# Substitutions in a minibinder against a CBM2 domain-containing protein

The target is a CBM2 domain-containing protein.

Target sequence: MARRLRGHRHRHHPRPLDSWRVGFTFPDGQRVTHMWDATYGQDGTRVTATAADYNKSVAAGGKLAFGFLGSWDGTNHPPSGLTLNGRACAPV

Starting binder: QGFGRSAVVLGDDYHARVLTSVPPPPFSGDYSLAREFVESVIRSRDEEELEAVEIILEVQIENARKLKDEEKYRFYQSLLEEVRRARAQ

Folding the sequences together gives this model.
Amino acid sequence: MARRLRGHRHRHHPRPLDSWRVGFTFPDGQRVTHMWDATYGQDGTRVTATAADYNKSVAAGGKLAFGFLGSWDGTNHPPSGLTLNGRACAPV
Amino acid sequence: QGFGRSAVVLGDDYHARVLTSVPPPPFSGDYSLAREFVESVIRSRDEEELEAVEIILEVQIENARKLKDEEKYRFYQSLLEEVRRARAQ
């Protein structure tokens, strides 16, 4: 069931991506050990995931995804502060 | 200790989702961990996780197509069908 407010909130101007970089922050000192479908970098708590050649072009309205393995000690809360090409992502 | 996660980013509205436990996708022909992961999400009946896994599989199918990897393409298609069937129940 679509609500009036939800319909308006999802209006957007789709833009294709020529490349992408996702950023996120680990809250508990976690570290990436492996990543697939992207190349990682990590500076302290901040991680970046940069597109591979085969998935860097994303059509308007398209989706991207990647995954990783990490290490932790103590607690392991999910990452936060997700960005796409420097722009903050809304949580789902 | 170790953990696996996947991030799904919806490029046109910048919504993102992180799965809390995801084994690596198959590389070098070993598909058992990916299958076990997807089947565990199906058993969990967590609709948000199932939706995220469906999106990840769609992306992985497109990646396999672009890389001309027929084995992974067919494998991911079979998993996507399982997820879609589970979501329809």

Every structure and binding outcome here comes from computational prediction, not measurement.

## The binder's first strand and second helix

Mutant 1. What does G4L+S6Y+N63S do to the starting design's binding strength? In the binder's first strand, Gly4 grazes target Phe68 and Leu69, and Ser6 grazes target Phe66 and Gly67. In its second helix, Asn63 rests against target Tyr54.

Result: Predicted binding strength falls sharply, so the starting design remains the incumbent. Leu4 and Tyr6 both reach target Trp36, but Ser63 hardly meets Tyr54, and binder Gly2 loses its hydrogen bond to target Trp72. The added bulk may keep the strand from seating.

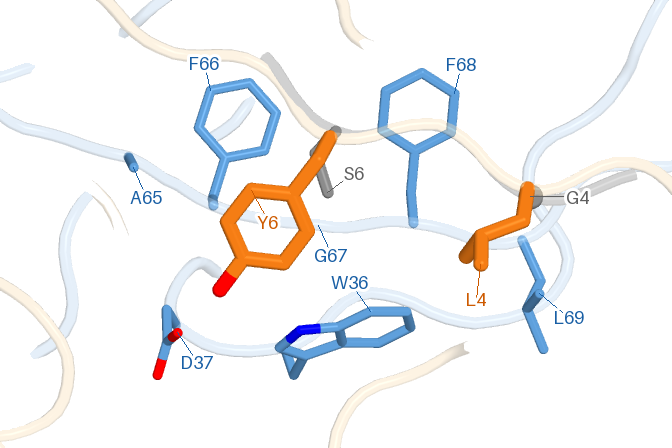
S6Y and G4L, with old side chains in gray, new ones in orange, and target residues including Trp36, Phe66 and Leu69 in blue. Here and below, any dashes link polar atoms that lie close in one sampled model; the text counts only contacts that most of the models share.

Mutant 2. Is G4A+S6I, at the same two lightly engaged strand positions, expected to keep, gain or lose binding?

Result: It is likely to gain binding and becomes the incumbent. Ala4 and Ile6 form backbone hydrogen bonds with target Phe68 and Phe66, respectively, and Ile6 nestles among target Phe24, Phe66, Phe68 and Leu82. Strand pairing and hydrophobic burial probably outweigh the hydrogen bonds lost to target Trp72 and Val92, though neither substitution can take sole credit.

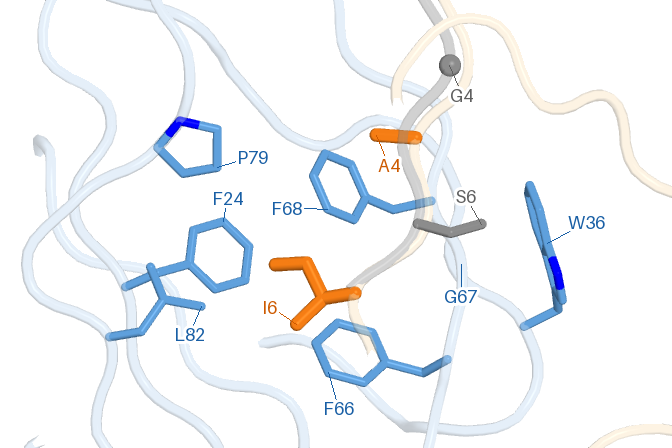
S6I and G4A beside target Phe24, Phe66, Phe68 and Leu82.

Mutant 3. D12Y+P24R+N63Y: keep or toss, as far as binding goes? In the binder's loops, Asp12 has a backbone hydrogen bond to target Arg87 and Pro24 lies against target Trp36, while helical Asn63 meets target Tyr54.

Result: Either, since predicted binding is about the same; the incumbent stays. Tyr12 reaches target Pro14 and Gly61, and Tyr63 hydrogen-bonds to target Asn55 and the Ala65 backbone. However, Arg24 finds no lasting partner, and binder Glu58 loses its salt bridge to target Lys63. Gains and losses may cancel.

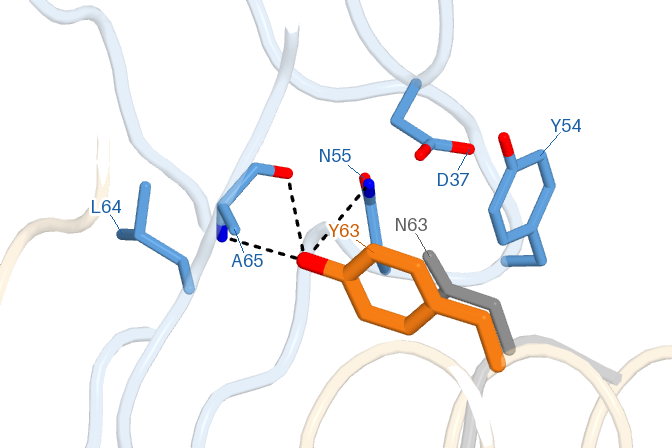
N63Y beside target Asp37, Tyr54, Asn55 and Ala65.

Mutant 4. If the incumbent acquires F3M+D13E, which way does binding move? Strand residue Phe3 leans on target Trp36 and Leu69, and loop residue Asp13 skims target Arg87.

Result: Downward, the prediction says. Met3 makes only glancing contacts around target Leu69 and Trp72, Glu13 just reaches target Ala90, and the salt bridge to target Lys63 disappears. Flexible methionine may be a poor substitute for a flat aromatic ring.

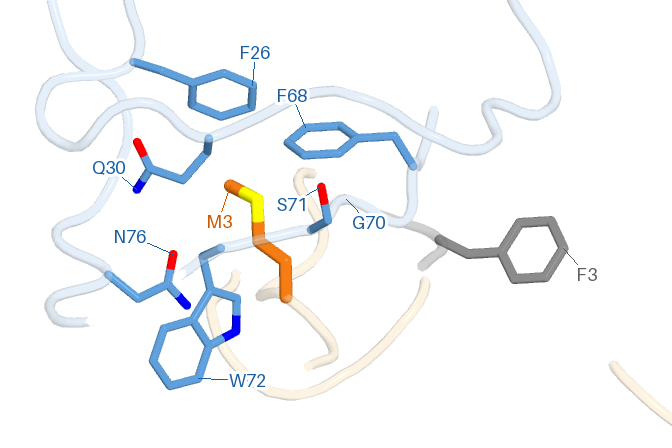
F3M near target Phe68, Gly70 and Trp72, with the old binder laid onto the new pose.

Mutant 5. Does V8I+L67A reduce binding? Val8 pairs with the backbone of target Leu64 and fits against Leu64 and Cys89, while Leu67, in the second helix, contacts target Tyr54.

Result: Yes, it greatly reduces predicted binding. Ile8 loses the backbone pairing and only brushes target Leu64 and Ala65, and Ala67 lets go of Tyr54. Crowding in the strand, lost hydrophobic cover at the helix, or both could be responsible.

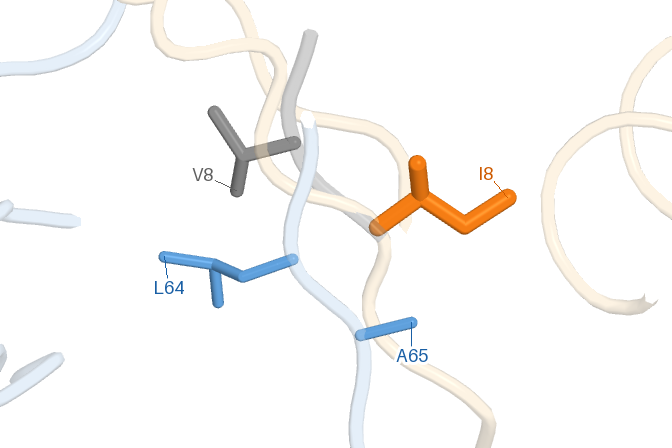
V8I near target Leu64 and Ala65, with the old binder overlaid on the new pose.

Mutant 6. True or false: with R5F+L10I+N63S, the binder no longer binds as well as the incumbent? In the strand, Arg5 contacts target Gly67, and Leu10 meets target Leu17 and Val58 while hydrogen-bonding to the Gly61 and Gly62 backbone. Asn63 sits against target Tyr54.

Result: True, it is predicted to bind far less well. Phe5 adds contact with target Trp36, Ile10 retains the backbone bonds, and Ser63 still meets Tyr54. These contacts do not explain the drop.

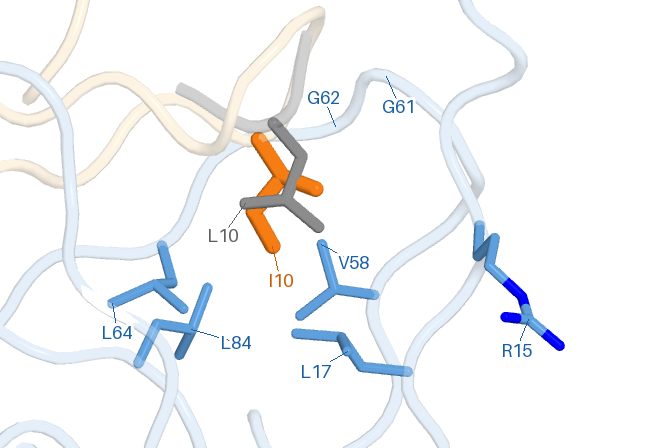
L10I among target Leu17, Val58, Leu64 and Leu84.

Mutant 7. What is the impact of A7S+E48A+K66E on binding strength? Strand residue Ala7 lightly touches target Leu64 and Ala65. In the second helix, Glu48 has no stable target contact and Lys66 skims target Tyr54 and Ser57.

Result: Computed binding strength decreases greatly. Ser7 meets target Lys63 and Ala65, but neither Ala48 nor Glu66 engages the target, and binder Ile55 and Glu58 lose their hold on Lys63. The altered charges may disturb how the helix sits.

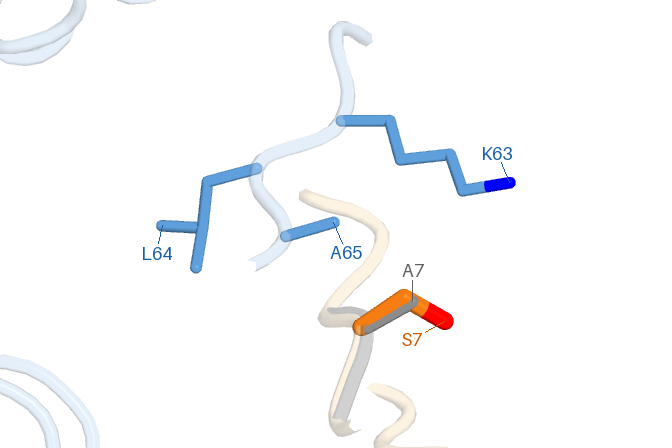
A7S beside target Lys63, Leu64 and Ala65.

Mutant 8. Should A4K+H15V be expected to keep, gain or lose binding? Ala4 lies against target Phe68 and pairs with its backbone, while His15, in the second strand, grazes target Ala90, Pro91 and Val92.

Result: It is expected to lose a great deal. Lys4 gives up the backbone bond and scarcely reaches Phe68, and Val15 only brushes Ala90. A long, charged side chain probably fits poorly where the strands approach closely.

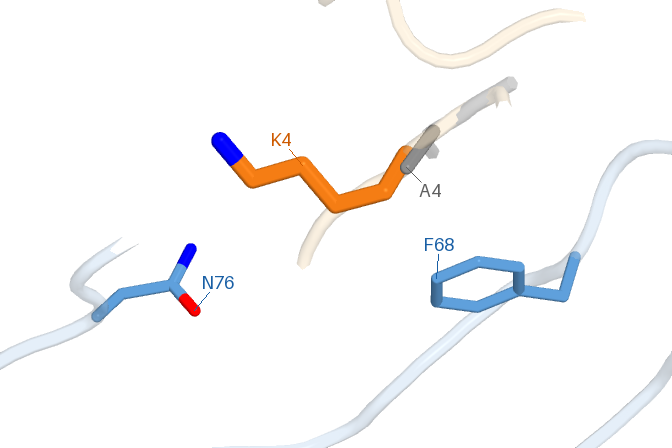
A4K near target Phe68 and Asn76.

## The binder's loops and adjoining strands

Mutant 9. D12T+T20Q+V22P: keep or toss? All three lie in binder loops, where Asp12 hydrogen-bonds to target Arg87, Thr20 has no lasting target partner, and Val22 skims target Trp36.

Result: Keep; predicted binding improves, and these substitutions join G4A+S6I in the incumbent. Thr12 tucks against target Leu17 and Val58 and hydrogen-bonds to the backbone of Gly61 and Gly62. Gln20 only brushes the loop around target His77, and Pro22 makes no steady contact. Threonine's methyl and hydroxyl groups plausibly suit this partly hydrophobic, partly polar site, though its effect is not isolated.

The pose also changes, moving the strand pairing two residues along the target. Binder Gly2, Ala4, Ile6, Val8 and Leu10 now pair with target Trp72, Gly70, Phe68, Phe66 and Leu64, respectively.

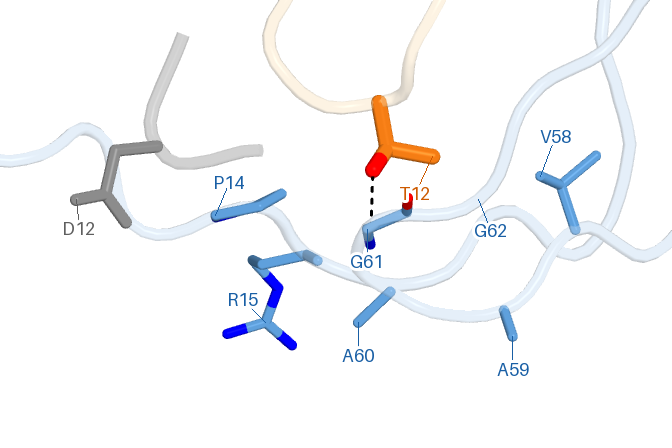
D12T beside target Val58, Gly61 and Gly62, with the old binder laid onto the new pose.

Mutant 10. Suppose this incumbent acquires L10G+R17T: where does binding go? Besides its backbone pairing, Leu10 now presses against target Val22 and Leu64, and Arg17 in the second strand rests on target Val92.

Result: Steeply downward, by prediction. Gly10 keeps the backbone bond but has no side chain to bury, and Thr17 hardly reaches Val92. This suggests that backbone pairing needs support from side-chain packing.

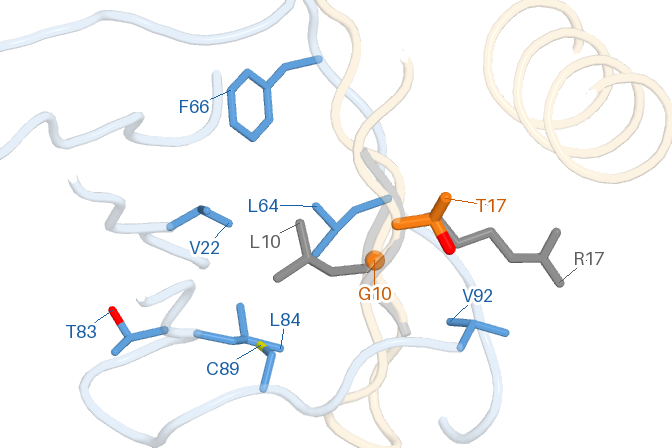
L10G and R17T with target Val22, Leu64 and Val92.

## The binder's N-terminal end and the contacts near target Tyr54

Mutant 11. Does Q1V+I55T+L67V weaken binding? Terminal Gln1 contacts target Asp73, while helix residues Ile55 and Leu67 contact target Lys63 and Tyr54, respectively.

Result: Yes, modelled binding weakens. Each new residue keeps the same partner, but binder Pro25 leaves target Trp36 and binder Asn63 trades target Tyr54 for Asn55. Threonine and valine, both short and beta-branched, may support the helix and its packing less well.

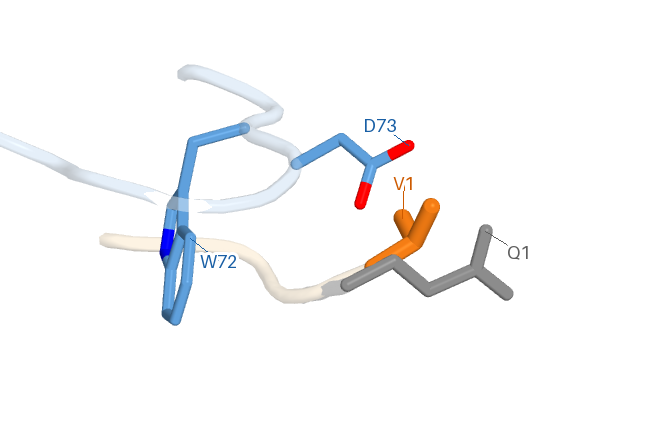
Q1V beside target Trp72 and Asp73.

Mutant 12. True or false: F3V+A7R leaves the binder weaker than the incumbent? In the current pose, Phe3 lies against target Ser71, and Ala7 grazes target Phe66 and Gly67.

Result: True, predicted binding is much weaker. Val3 contacts target Leu69 instead, and Arg7 remains only lightly engaged. Binder Pro25, Val59 and Asn63 lose contact with target Trp36, Ala65 and Tyr54, respectively, so the missing ring or the bulky arginine may unsettle the wider interface.

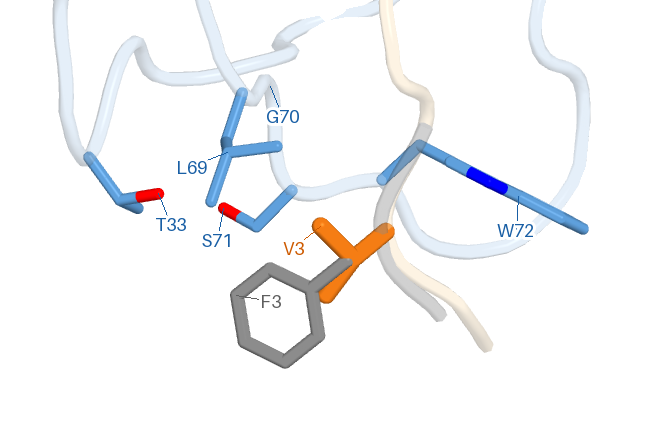
F3V near target Leu69, Gly70 and Ser71.

Mutant 13. How does A4I+D13H affect binding strength? Ala4 pairs with the backbone of target Gly70, and Asp13 just reaches target Pro14.

Result: Predicted strength drops sharply. Ile4 gains neighbors including target Phe26, Phe68 and Trp72, and His13 settles against Pro14. Yet the backbone bonds from binder positions 2 and 4 to target Trp72 and Gly70 are gone. Extra side-chain contact apparently cannot repay the loss of strand pairing.

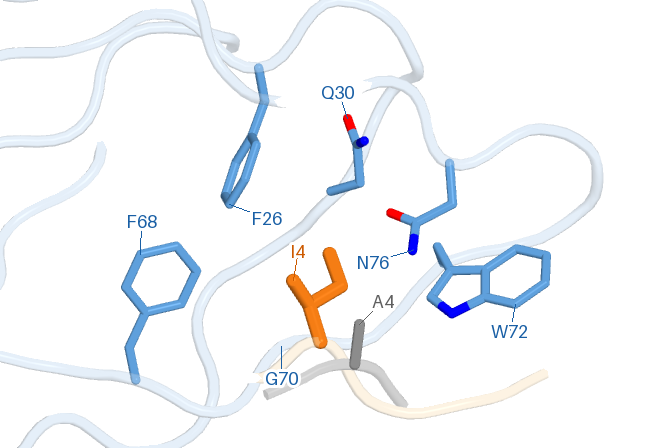
A4I among target Phe26, Gln30, Phe68 and Trp72.

Mutant 14. Is R5F+L67I likely to keep, gain or lose binding? Arg5 lies along target Leu69, and Leu67 against target Tyr54.

Result: It is predicted to lose binding. Ile67 still meets Tyr54, but the pose moves: Phe5 sits against target Phe66 and Gly67, and binder Gly2 pairs with target Gly70 instead of Trp72. The strand seems to slip into a less favorable register.

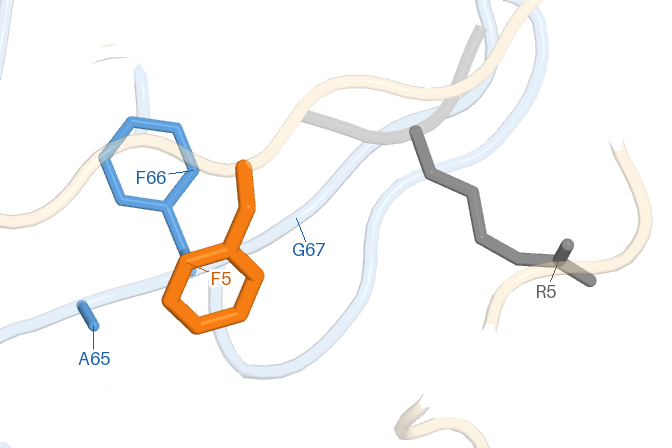
R5F near target Ala65, Phe66 and Gly67, with the old binder overlaid on the new pose.

## Both ends of the binder's first strand and nearby loops

Mutant 15. G11N+P26Y: keep or toss, judged on binding? Gly11, at the end of the strand, brushes target Gly62, Lys63 and Leu84, and loop residue Pro26 rests on target Trp36.

Result: Toss; computed binding worsens. Asn11 makes the same faint contacts, while Tyr26 finds no stable partner and binder Pro25 also leaves Trp36. Losing the proline rings against tryptophan is a plausible cause, though the strand may also miss glycine's flexibility.

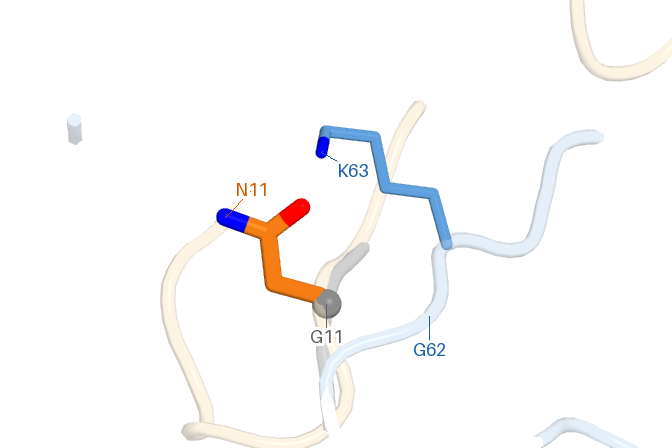
G11N beside target Gly62 and Lys63.

Mutant 16. Were the incumbent to acquire A4Y+L10F+D13M, which way would binding move? Ala4 and Leu10 pair with target Gly70 and Leu64, Leu10 also contacts target Val22, and Asp13 skims target Pro14.

Result: Far downward, according to the prediction. Tyr4 and Phe10 lose their backbone bonds and meet target Leu69 and Lys63 instead, while Met13 lies against Pro14. The rings are probably too large for the paired strand to accommodate.

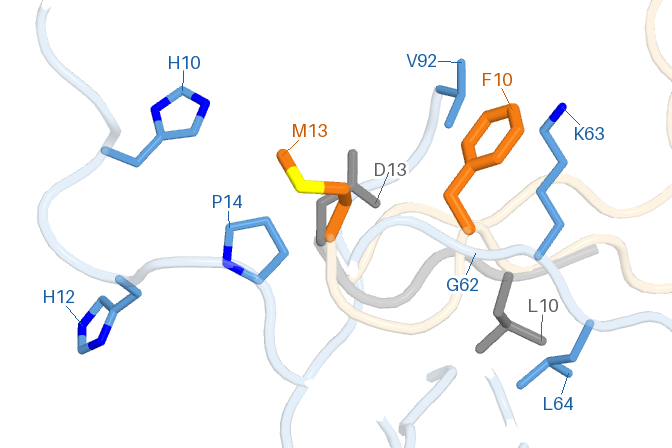
L10F and D13M near target Pro14, Lys63 and Leu64.

Mutant 17. Does F3I+D13I reduce binding? Phe3 contacts target Ser71, and Asp13 lightly touches target Pro14.

Result: Yes, predicted binding falls greatly. The binder changes pose, leaving Ile3 only grazing target Leu69, Gly70 and Trp72, and Ile13 without a steady partner. As with methionine and valine at position 3, the missing ring may matter, but each of those mutants carries another substitution too.

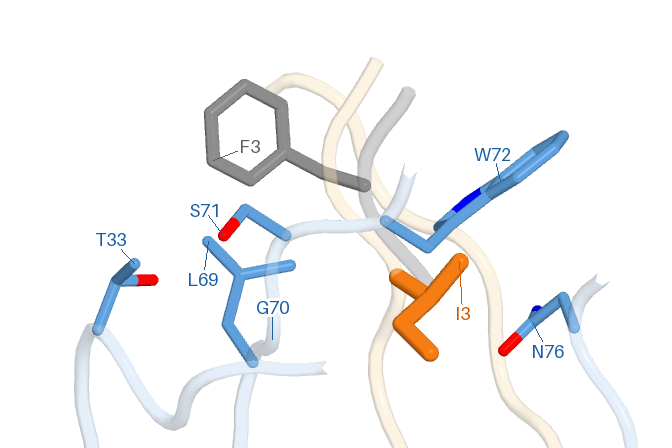
F3I near target Leu69, Gly70, Ser71 and Trp72.

## The whole interface

The best design is mutant 9, carrying G4A+S6I+D12T+T20Q+V22P. It is predicted to bind far better than the starting design, and its interface is modelled with confidence.

Final binder: QGFARIAVVLGTDYHARVLQSPPPPPFSGDYSLAREFVESVIRSRDEEELEAVEIILEVQIENARKLKDEEKYRFYQSLLEEVRRARAQ

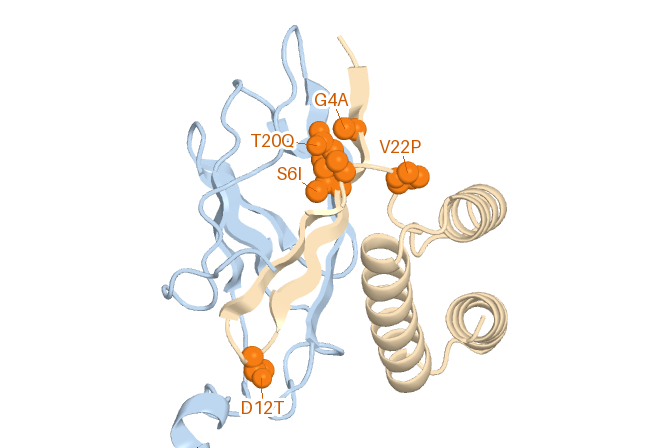
The final complex, with the target in pale blue, the binder in pale orange, and side chains that differ from the start as orange spheres.

The predictions favor a binder strand that pairs with the target backbone from Gly62 to Trp72. Along the binder, they favor small alanine at position 4, isoleucine at 6 against target Phe68, valine at 8 against target Phe66, and leucine at 10 against target Val22 and Leu64. Phenylalanine is preferred at position 3, and threonine at 12 offers both packing and hydrogen bonding.

Around this core, the binder's second strand, from Tyr14 to Val18, pairs with target Ala90 and Val92 and covers target Leu82 and Leu84 with hydrophobic side chains. Binder Pro25 and Pro26 rest on target Trp36, while the helix presents hydrophobic Ile55 and Val59 to target Lys63, and Leu67 to target Tyr54.

The predictions disfavor bulk at binder position 4, loss of the ring at 3, phenylalanine at 5, and the tested replacements of Leu10 and Leu67. Since every mutant combines substitutions, these preferences remain inferences. Most broadly, they argue against adding side-chain contact at the expense of backbone pairing.